The target was the PTS sugar transporter subunit IIABC of Mycoplasmopsis cynos.

Target sequence: MNKMKKKIEHKKNTIYQVDDLPFKISTLNSYLGVENYRVIDSKPSRLNIEIKDIAKVDLEKIKKLKGVSGIFVKSSTISIILGVYTNSVYQALNNNKRG

Starting minibinder sequence: SSPEFYFFIFNLDGKDEEVWYDPGAKNIKGAIAAVAELISRLAGYGSEEKIEALRDIYLELVEELLEELASQ

Computed backbone of the complex, before any changes:
């Protein structure tokens, strides 16, 4: 069955993700700022977030959170590199965020 | 309304210390070059998740550049 490779490619969303949160989501909320962000989307290893006021974001504390290996900032958007924790943090932020 | 700056805060696995990288780039081409340099520095050392994320960011920035050029 030389088609097993295609099943793997078809299930690209099955790259390893853990279900557990690496930190309390309320902690990340406070570092992003009250009413200061909107979750944009989730990529395989990073979470994209729109920011109203970047000065309110505590980037130093976010980079020290378990599971965070980097942050990319583009003016009003941040990407938090969360690796295996990306989906769990995305879901928790989305459920905790009230638009 | 346009992006004002790009910078990276990155933990480089090949060192025992955290390294912040700020390219000072005000344009997408500078950001692309910075990400390419980060990928090069992590080659052979970095975790697959970290390298995958940087490659994805690189491709996203390239796509954004291409869209910008096509709009001109």
């Amino acid at each position: 069955m030389n088609k097993m490779k295609k099943k793997i490619e078809h299930k690209k969303n099955t790259i390893y993700q853990v279900d557990d949160l690496p930190f309390k989501i309320s902690t990340l909320n406070s570092y992003l700022g009250v009413e200061n962000y909107r979750v944009i989307d989730s990529k395989p290893s990073r979470l994209n977030i729109e920011i109203k006021d970047i000065a309110k974001v505590d980037l130093e504390k976010i980079k020290k959170l378990k599971g965070v290996s980097g942050i990319f900032v583009k003016s009003s958007t941040i990407s938090i590199i969360l690796g295996v924790y990306t989906n769990s943090v995305y879901q928790a932020l989305n459920n905790n965020k009230r638009g | 309304s346009s992006p004002e700056f790009y910078f990276f805060i990155f933990n480089l696995d090949g060192k025992d210390e955290e390294v912040w990288y700020d390219p000072g780039a005000k344009n997408i081409k500078g950001a692309i070059a910075a990400v390419a340099e980060l990928i090069s520095r992590l080659a052979g050392y970095g975790s697959e998740e970290k390298i995958e994320a940087l490659r994805d960011i690189y491709l996203e920035l390239v796509e954004e550049l291409l869209e910008e050029l096509a709009s001109q």

All structures and binding changes were computational predictions, not laboratory measurements.

## Mutant 1

The edit p.Tyr6Trp was expected to weaken the complex relative to the starting design, which remained the baseline. Tyr6, on the binder's first strand, had rested against target Phe72 and Lys74. The larger indole may have fitted poorly, but the mutant could not be placed reliably.

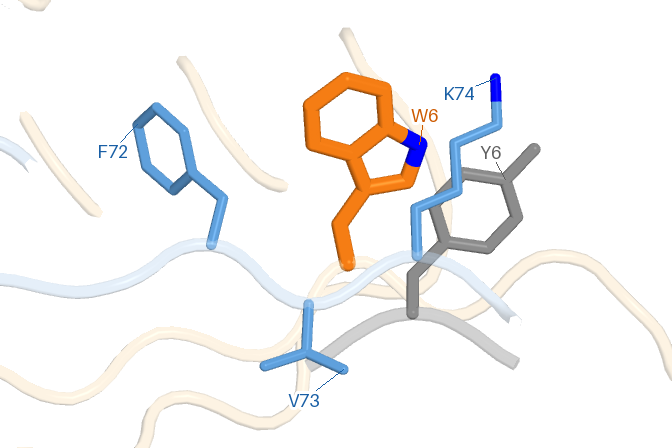
Close-up of p.Tyr6Trp, with the old side chain gray, the new one orange, and target Phe72, Val73 and Lys74 blue. These views use one predicted model apiece and draw its polar contacts as dashes; the text goes by what most predictions agree on, which may be fewer bonds.

## Mutant 2

Swapping in p.Lys50Asn left predicted binding about as good, and the baseline stood. On the binder's second helix, lysine's packing against target Ser69 became a hydrogen bond from asparagine, apparently an even trade.

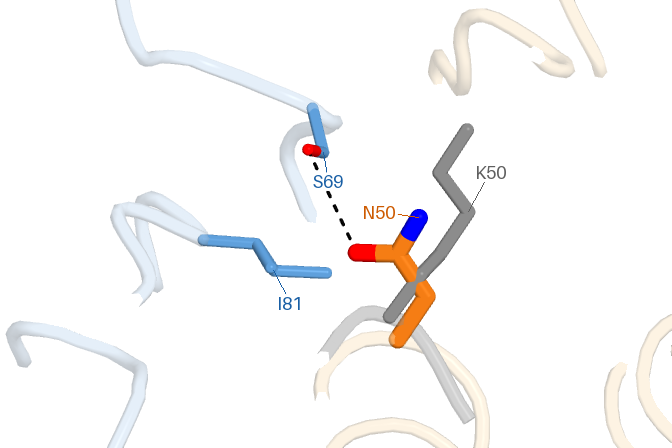
The edit p.Lys50Asn beside target Ser69 and Ile81.

## Mutant 3

For the p.Glu49Asp mutant, computed affinity held steady, and the edit was not kept. Glu49, on the binder's second helix, had touched target Gly83 and Val84. The shorter aspartate retained the charge and the Gly83 contact, and a backbone hydrogen bond with target Ser45 perhaps offset losing Val84.

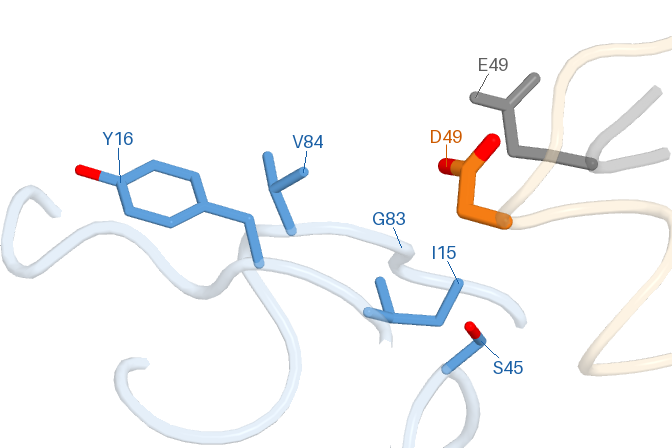
The edit p.Glu49Asp near target Ser45, Gly83 and Val84.

## Mutant 4

With p.Ile9Tyr+p.Leu61His, predicted affinity fell sharply. Binder Ile9, on the first strand, had nestled against target Leu59, Lys63 and Ile71, and binder Leu61, on the second helix, against target Phe72. Polar rings may suit these largely nonpolar contacts badly, but no dependable pose emerged, and neither edit could be blamed alone.

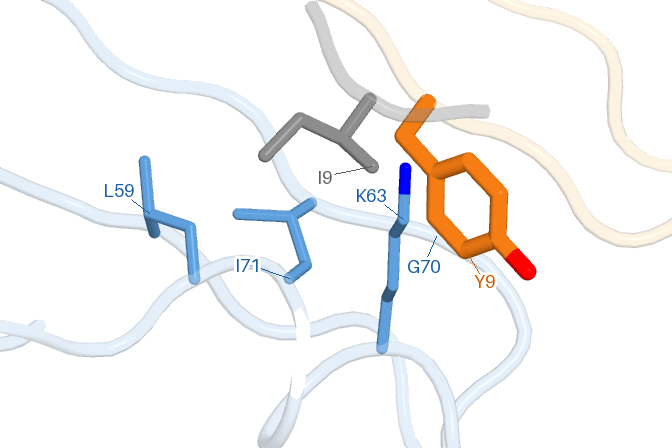
The edit p.Ile9Tyr among target Leu59, Lys63 and Ile71.

## Mutant 5

The edit p.Phe8Lys was expected to weaken the complex. Phe8, on the binder's first strand, had lain against target Phe72. A flexible, charged side chain was probably a poor substitute in this aromatic pair, although the mutant's position on the target was uncertain.

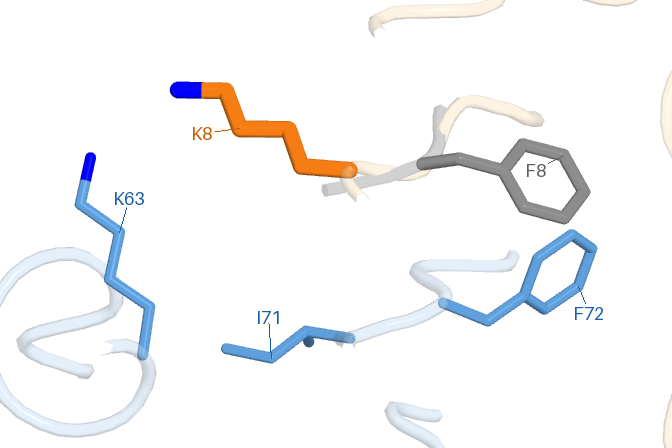
The edit p.Phe8Lys with target Lys63, Ile71 and Phe72.

## Mutant 6

Swapping in p.Glu49Phe gave a stronger predicted binder, which became the baseline. Where glutamate had met target Gly83 and Val84, phenylalanine covered Ser69, Ile81 and Gly83. Since aspartate had made little difference, this patch seemed to reward a broad nonpolar surface over a negative charge.

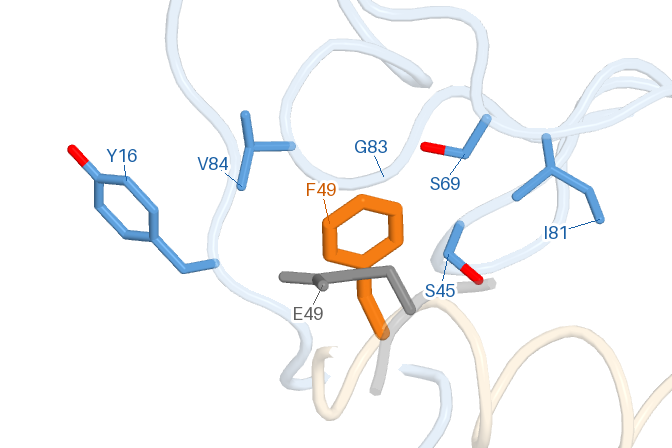
The edit p.Glu49Phe near target Ser69, Ile81, Gly83 and Val84.

## Mutant 7

For the p.Phe7Val+p.Ala43Glu mutant, modelled affinity improved, and both edits entered the baseline. On the binder's first strand, Val7 preserved the packing and backbone hydrogen bond with target Val73, while contact with target Leu59 passed to binder Ile9. Binder loop residue 43 had no lasting target contact in either form. Valine's preference for strands may have helped, but the edits were not separated.

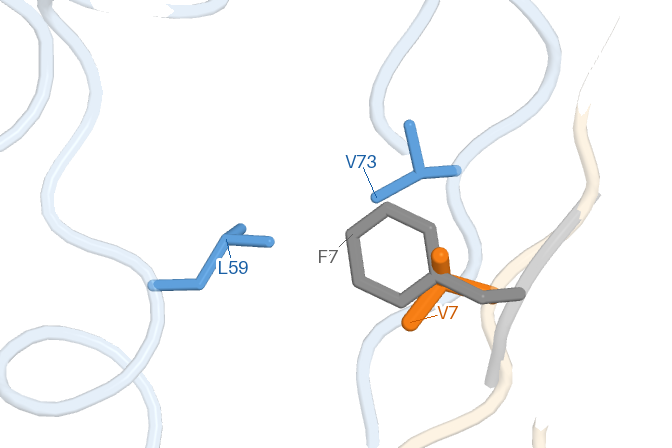
The edit p.Phe7Val beside target Leu59 and Val73.

## Mutant 8

With p.Leu61Met, predicted affinity fell steeply. Methionine still touched target Phe72, but packing was lost between binder Phe10 and target Ile71, and between binder Glu64 and target Lys74. Branched leucine may have braced the helix and nearby strand better than flexible methionine.

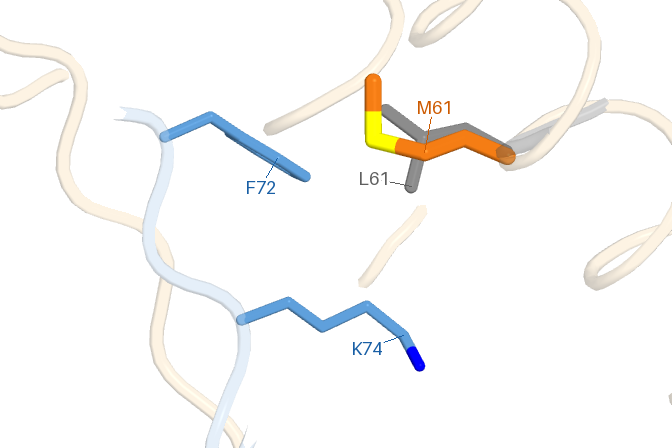
The edit p.Leu61Met with target Phe72 and Lys74.

## Mutant 9

The pair p.Trp20Ser+p.Glu52Leu was expected to weaken the complex greatly. Trp20, on the binder's second strand, had grazed target Glu60, whereas serine hydrogen-bonded to target Lys63. Binder helix residue 52 only brushed target Ser45 either way. These small changes hardly explained the drop, though binder Phe10 and Glu64 again lost their packing against target Ile71 and Lys74.

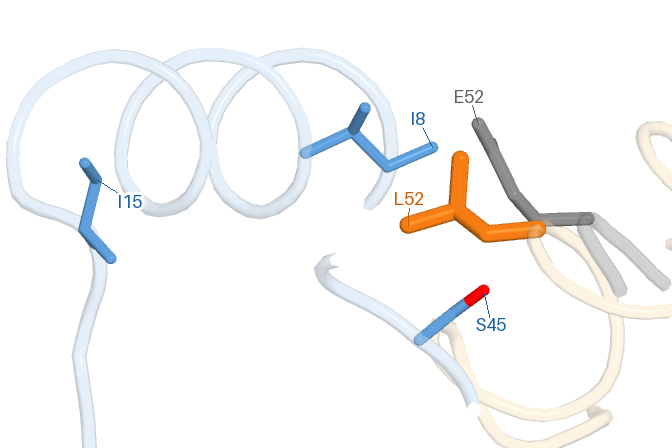
The edit p.Glu52Leu near target Ile8, Ile15 and Ser45.

## Mutant 10

Swapping in p.Phe8Trp+p.Ile9Ala+p.Glu52Asn left a much weaker predicted binder. Binder Trp8 met target Leu59 and Ile71 instead of Phe72. Binder Ala9 kept only its backbone bond to target Ile71, and Asn52 made no lasting contact. Binder Phe5 and Tyr6 also lost packing, suggesting that the combination disturbed much of the strand.

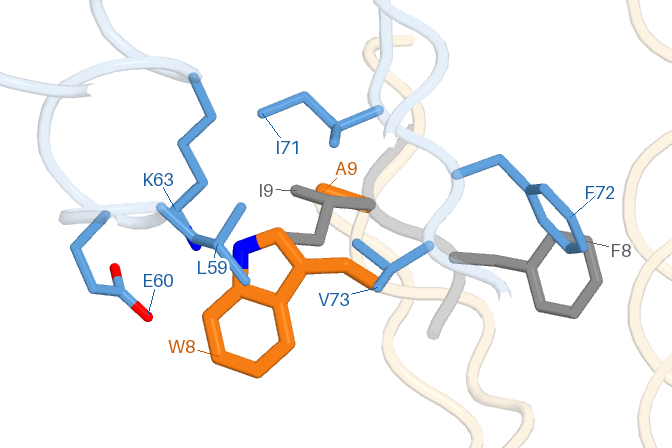
The edits p.Phe8Trp+p.Ile9Ala among target Leu59, Lys63, Ile71 and Phe72.

## Mutant 11

For the p.Ala53Gly mutant, computed affinity declined sharply. Ala53, on the binder's second helix, had fitted against target Ser45 and Ile81. Glycine lacks the methyl group and tends to destabilize helices; either could have mattered, but no reliable pose was obtained.

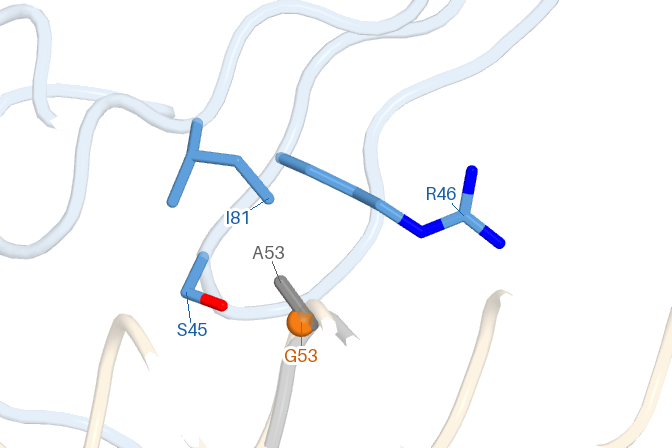
The edit p.Ala53Gly beside target Ser45, Arg46 and Ile81.

## Mutant 12

With p.Tyr6Glu, predicted affinity fell far below the baseline. Tyrosine's packing against target Phe72 and Lys74 gave way to glancing contact with Phe72 and Val73, and binder Phe5 lost its backbone bond to target Ser75. Glutamate formed no salt bridge with target Lys74, so the ring's fit apparently mattered more than complementary charge.

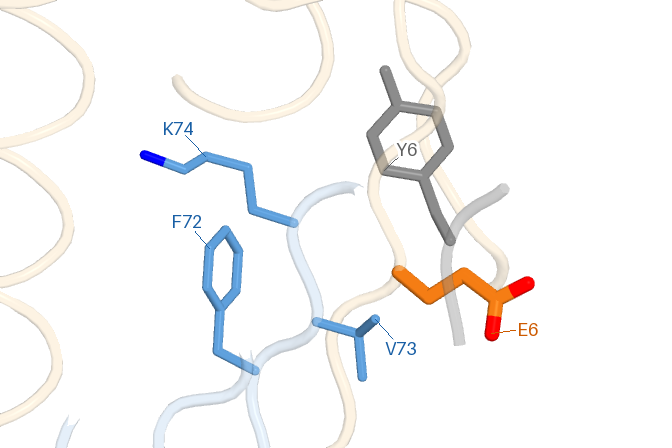
The edit p.Tyr6Glu with target Phe72, Val73 and Lys74.

## Mutant 13

The combination p.Ile9Leu+p.Pro23Phe+p.Glu63Arg was expected to strengthen the complex and became the baseline. Binder Leu9 kept the backbone bond and packing with target Ile71 but gave up Leu59 and Lys63. Binder residues 23 (second strand) and 63 (second helix) had no lasting target contact before or after, and binder Asp22 approached the like-charged target Glu60. The contacts did not explain the gain.

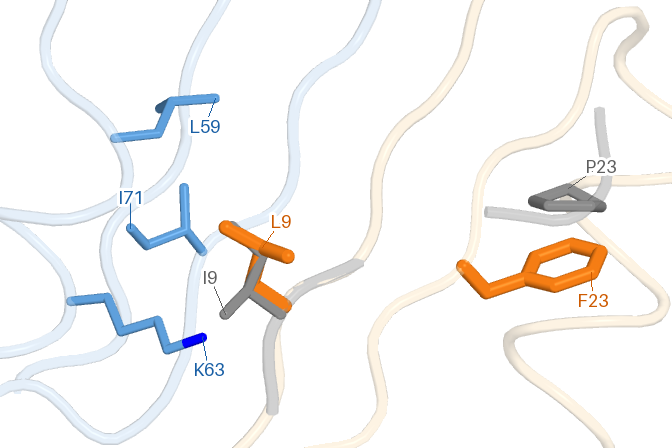
The edits p.Ile9Leu+p.Pro23Phe with target Leu59, Lys63 and Ile71.

## Mutant 14

Swapping in p.Asp16Gly+p.Trp20Pro+p.Phe49Leu left a far weaker predicted binder. Binder Trp20 had by now settled against target Lys63 and Ser69, whereas proline merely skimmed Lys63. Binder Leu49 lost the ring's contacts with target Ser45, Ser69, Ile81 and Gly83, and binder loop residue 16 stayed out of contact. Removing two aromatic surfaces plausibly outweighed a new salt bridge between binder Asp22 and target Lys63.

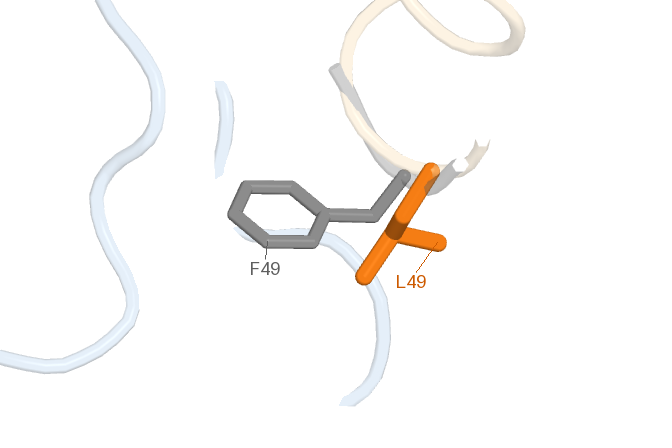
The edit p.Phe49Leu, with the old binder overlaid on the new pose.

## Mutant 15

For the p.Trp20Ser mutant, modelled affinity declined steeply. The indole had covered target Lys63 and Ser69, while serine held no stable contact. This single edit isolated binder position 20 and suggested that its bulk was needed to reach the target.

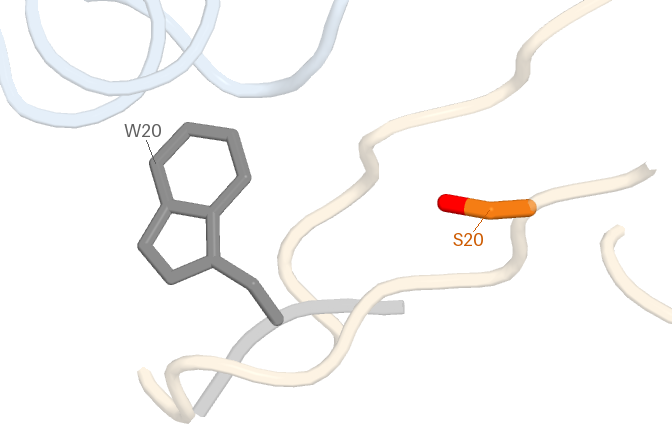
The edit p.Trp20Ser, with the old binder superimposed on the new pose.

## Mutant 16

With p.Phe10Leu+p.Trp20Gln, predicted affinity fell greatly. Phe10, on the binder's first strand, had spanned target Gly70, Ile71, Phe72 and Ile81; leucine only grazed Ser69 and Gly70. Binder Gln20 scarcely reached target Lys63. The binder shifted, perhaps for want of both rings, and its Glu60 lost a salt bridge to target Lys74.

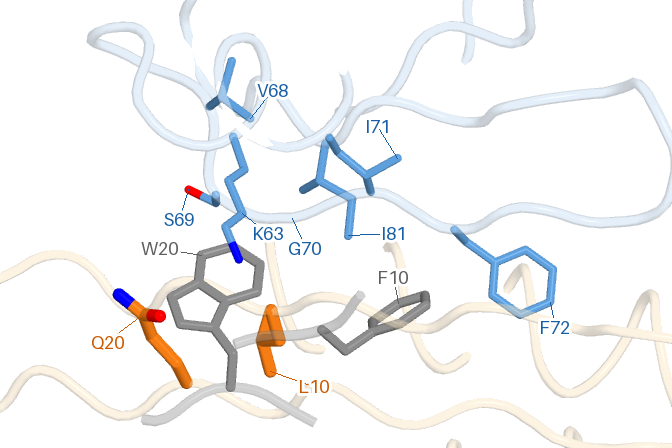
The edits p.Phe10Leu+p.Trp20Gln among target Lys63, Ser69, Gly70, Phe72 and Ile81.

## Mutant 17

The pair p.Phe5Arg+p.Trp20Ser was expected to weaken the complex. At binder loop position 5, arginine kept the backbone bond to target Ser75 but lost the packing against Val73 and Ser75. Binder Ser20 replaced the indole's packing with a hydrogen bond to target Lys63. The decline was milder than with p.Trp20Ser alone, so arginine may have compensated partly.

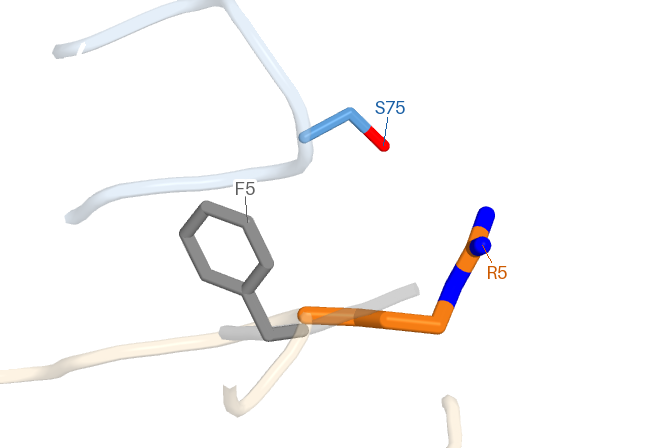
The edit p.Phe5Arg near target Ser75, with the old binder overlaid on the new pose.

## Mutant 18

Swapping in p.Tyr6Ile+p.Ser71Ala gave a much weaker predicted binder. Binder Ile6 lost target Lys74 and only brushed Phe72 and Val73, while binder Phe5 lost its backbone bond and packing with target Ser75. Binder helix residue 71 had no lasting target contact in either form, making the missing tyrosine the likelier cause.

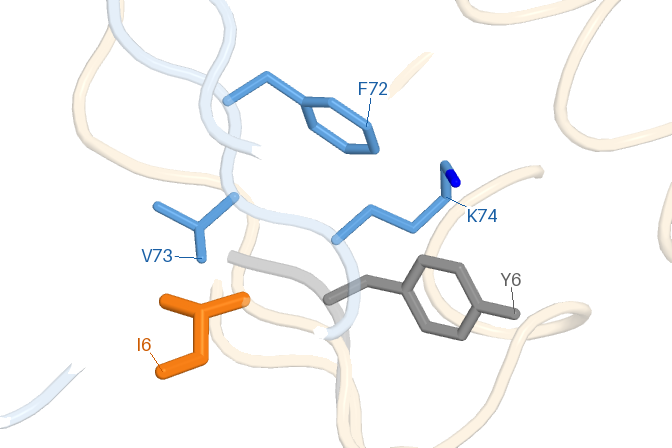
The edit p.Tyr6Ile beside target Phe72, Val73 and Lys74.

## Mutant 19

For the p.Tyr6Ile+p.Glu67Ala mutant, computed affinity declined. Binder Ile6 held target Phe72 but not Lys74, and binder helix residue 67 remained out of contact. Binder Phe5 lost its packing against target Ser75 but kept the backbone bond, which may explain the smaller penalty than in mutant 18.

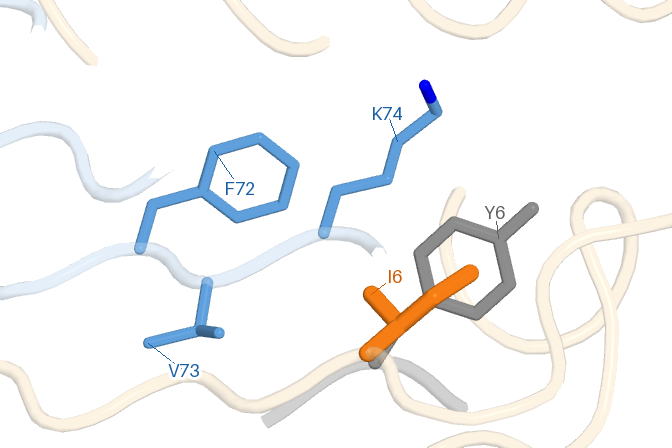
The edit p.Tyr6Ile near target Phe72, Val73 and Lys74, with the old binder overlaid on the new pose.

## The final design

Mutant 13 was the best overall, with far stronger predicted binding than the starting design. It carried p.Phe7Val+p.Ile9Leu+p.Pro23Phe+p.Ala43Glu+p.Glu49Phe+p.Glu63Arg.

Final sequence: SSPEFYVFLFNLDGKDEEVWYDFGAKNIKGAIAAVAELISRLEGYGSEFKIEALRDIYLELVRELLEELASQ

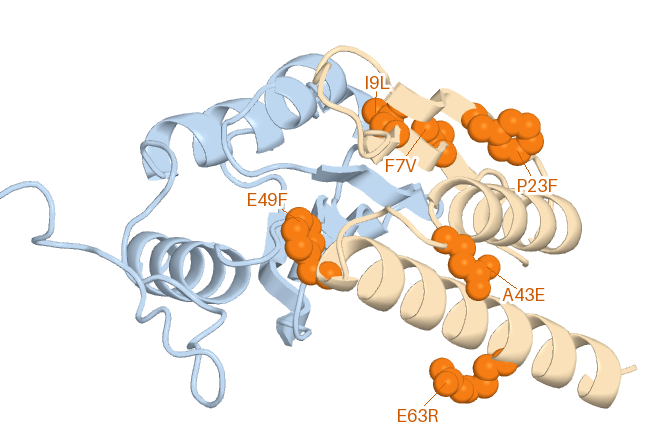
The final complex, with the target pale blue, the binder pale orange, and side chains that differ from the start as orange spheres.

The predictions favored a binder whose residues 5, 7, 9 and 11 paired backbone to backbone with target Ser75, Val73, Ile71 and Ser69. Along this stretch, they favored binder Tyr6, Phe8 and Phe10 around target Phe72, alternating with aliphatic Val7 and Leu9, although positions 7, 9 and 10 were only edited in combinations. Two more binder rings extended the interface: Trp20 against target Lys63 and Ser69, and Phe49 over the patch around target Ile81.

On the binder's second helix, the favored residues were small Ala53 against target Ile81 and branched Leu61 against target Phe72, which binder Ile57 also touched. The binder's acidic Asp56, Glu60 and Glu64, never varied, formed salt bridges with target Arg46, Lys74 or both.

The predictions disfavored replacing the binder's aromatic residues at 6, 8 and 20 with small or charged ones, enlarging Tyr6 to tryptophan, and placing glycine at 53 or methionine at 61.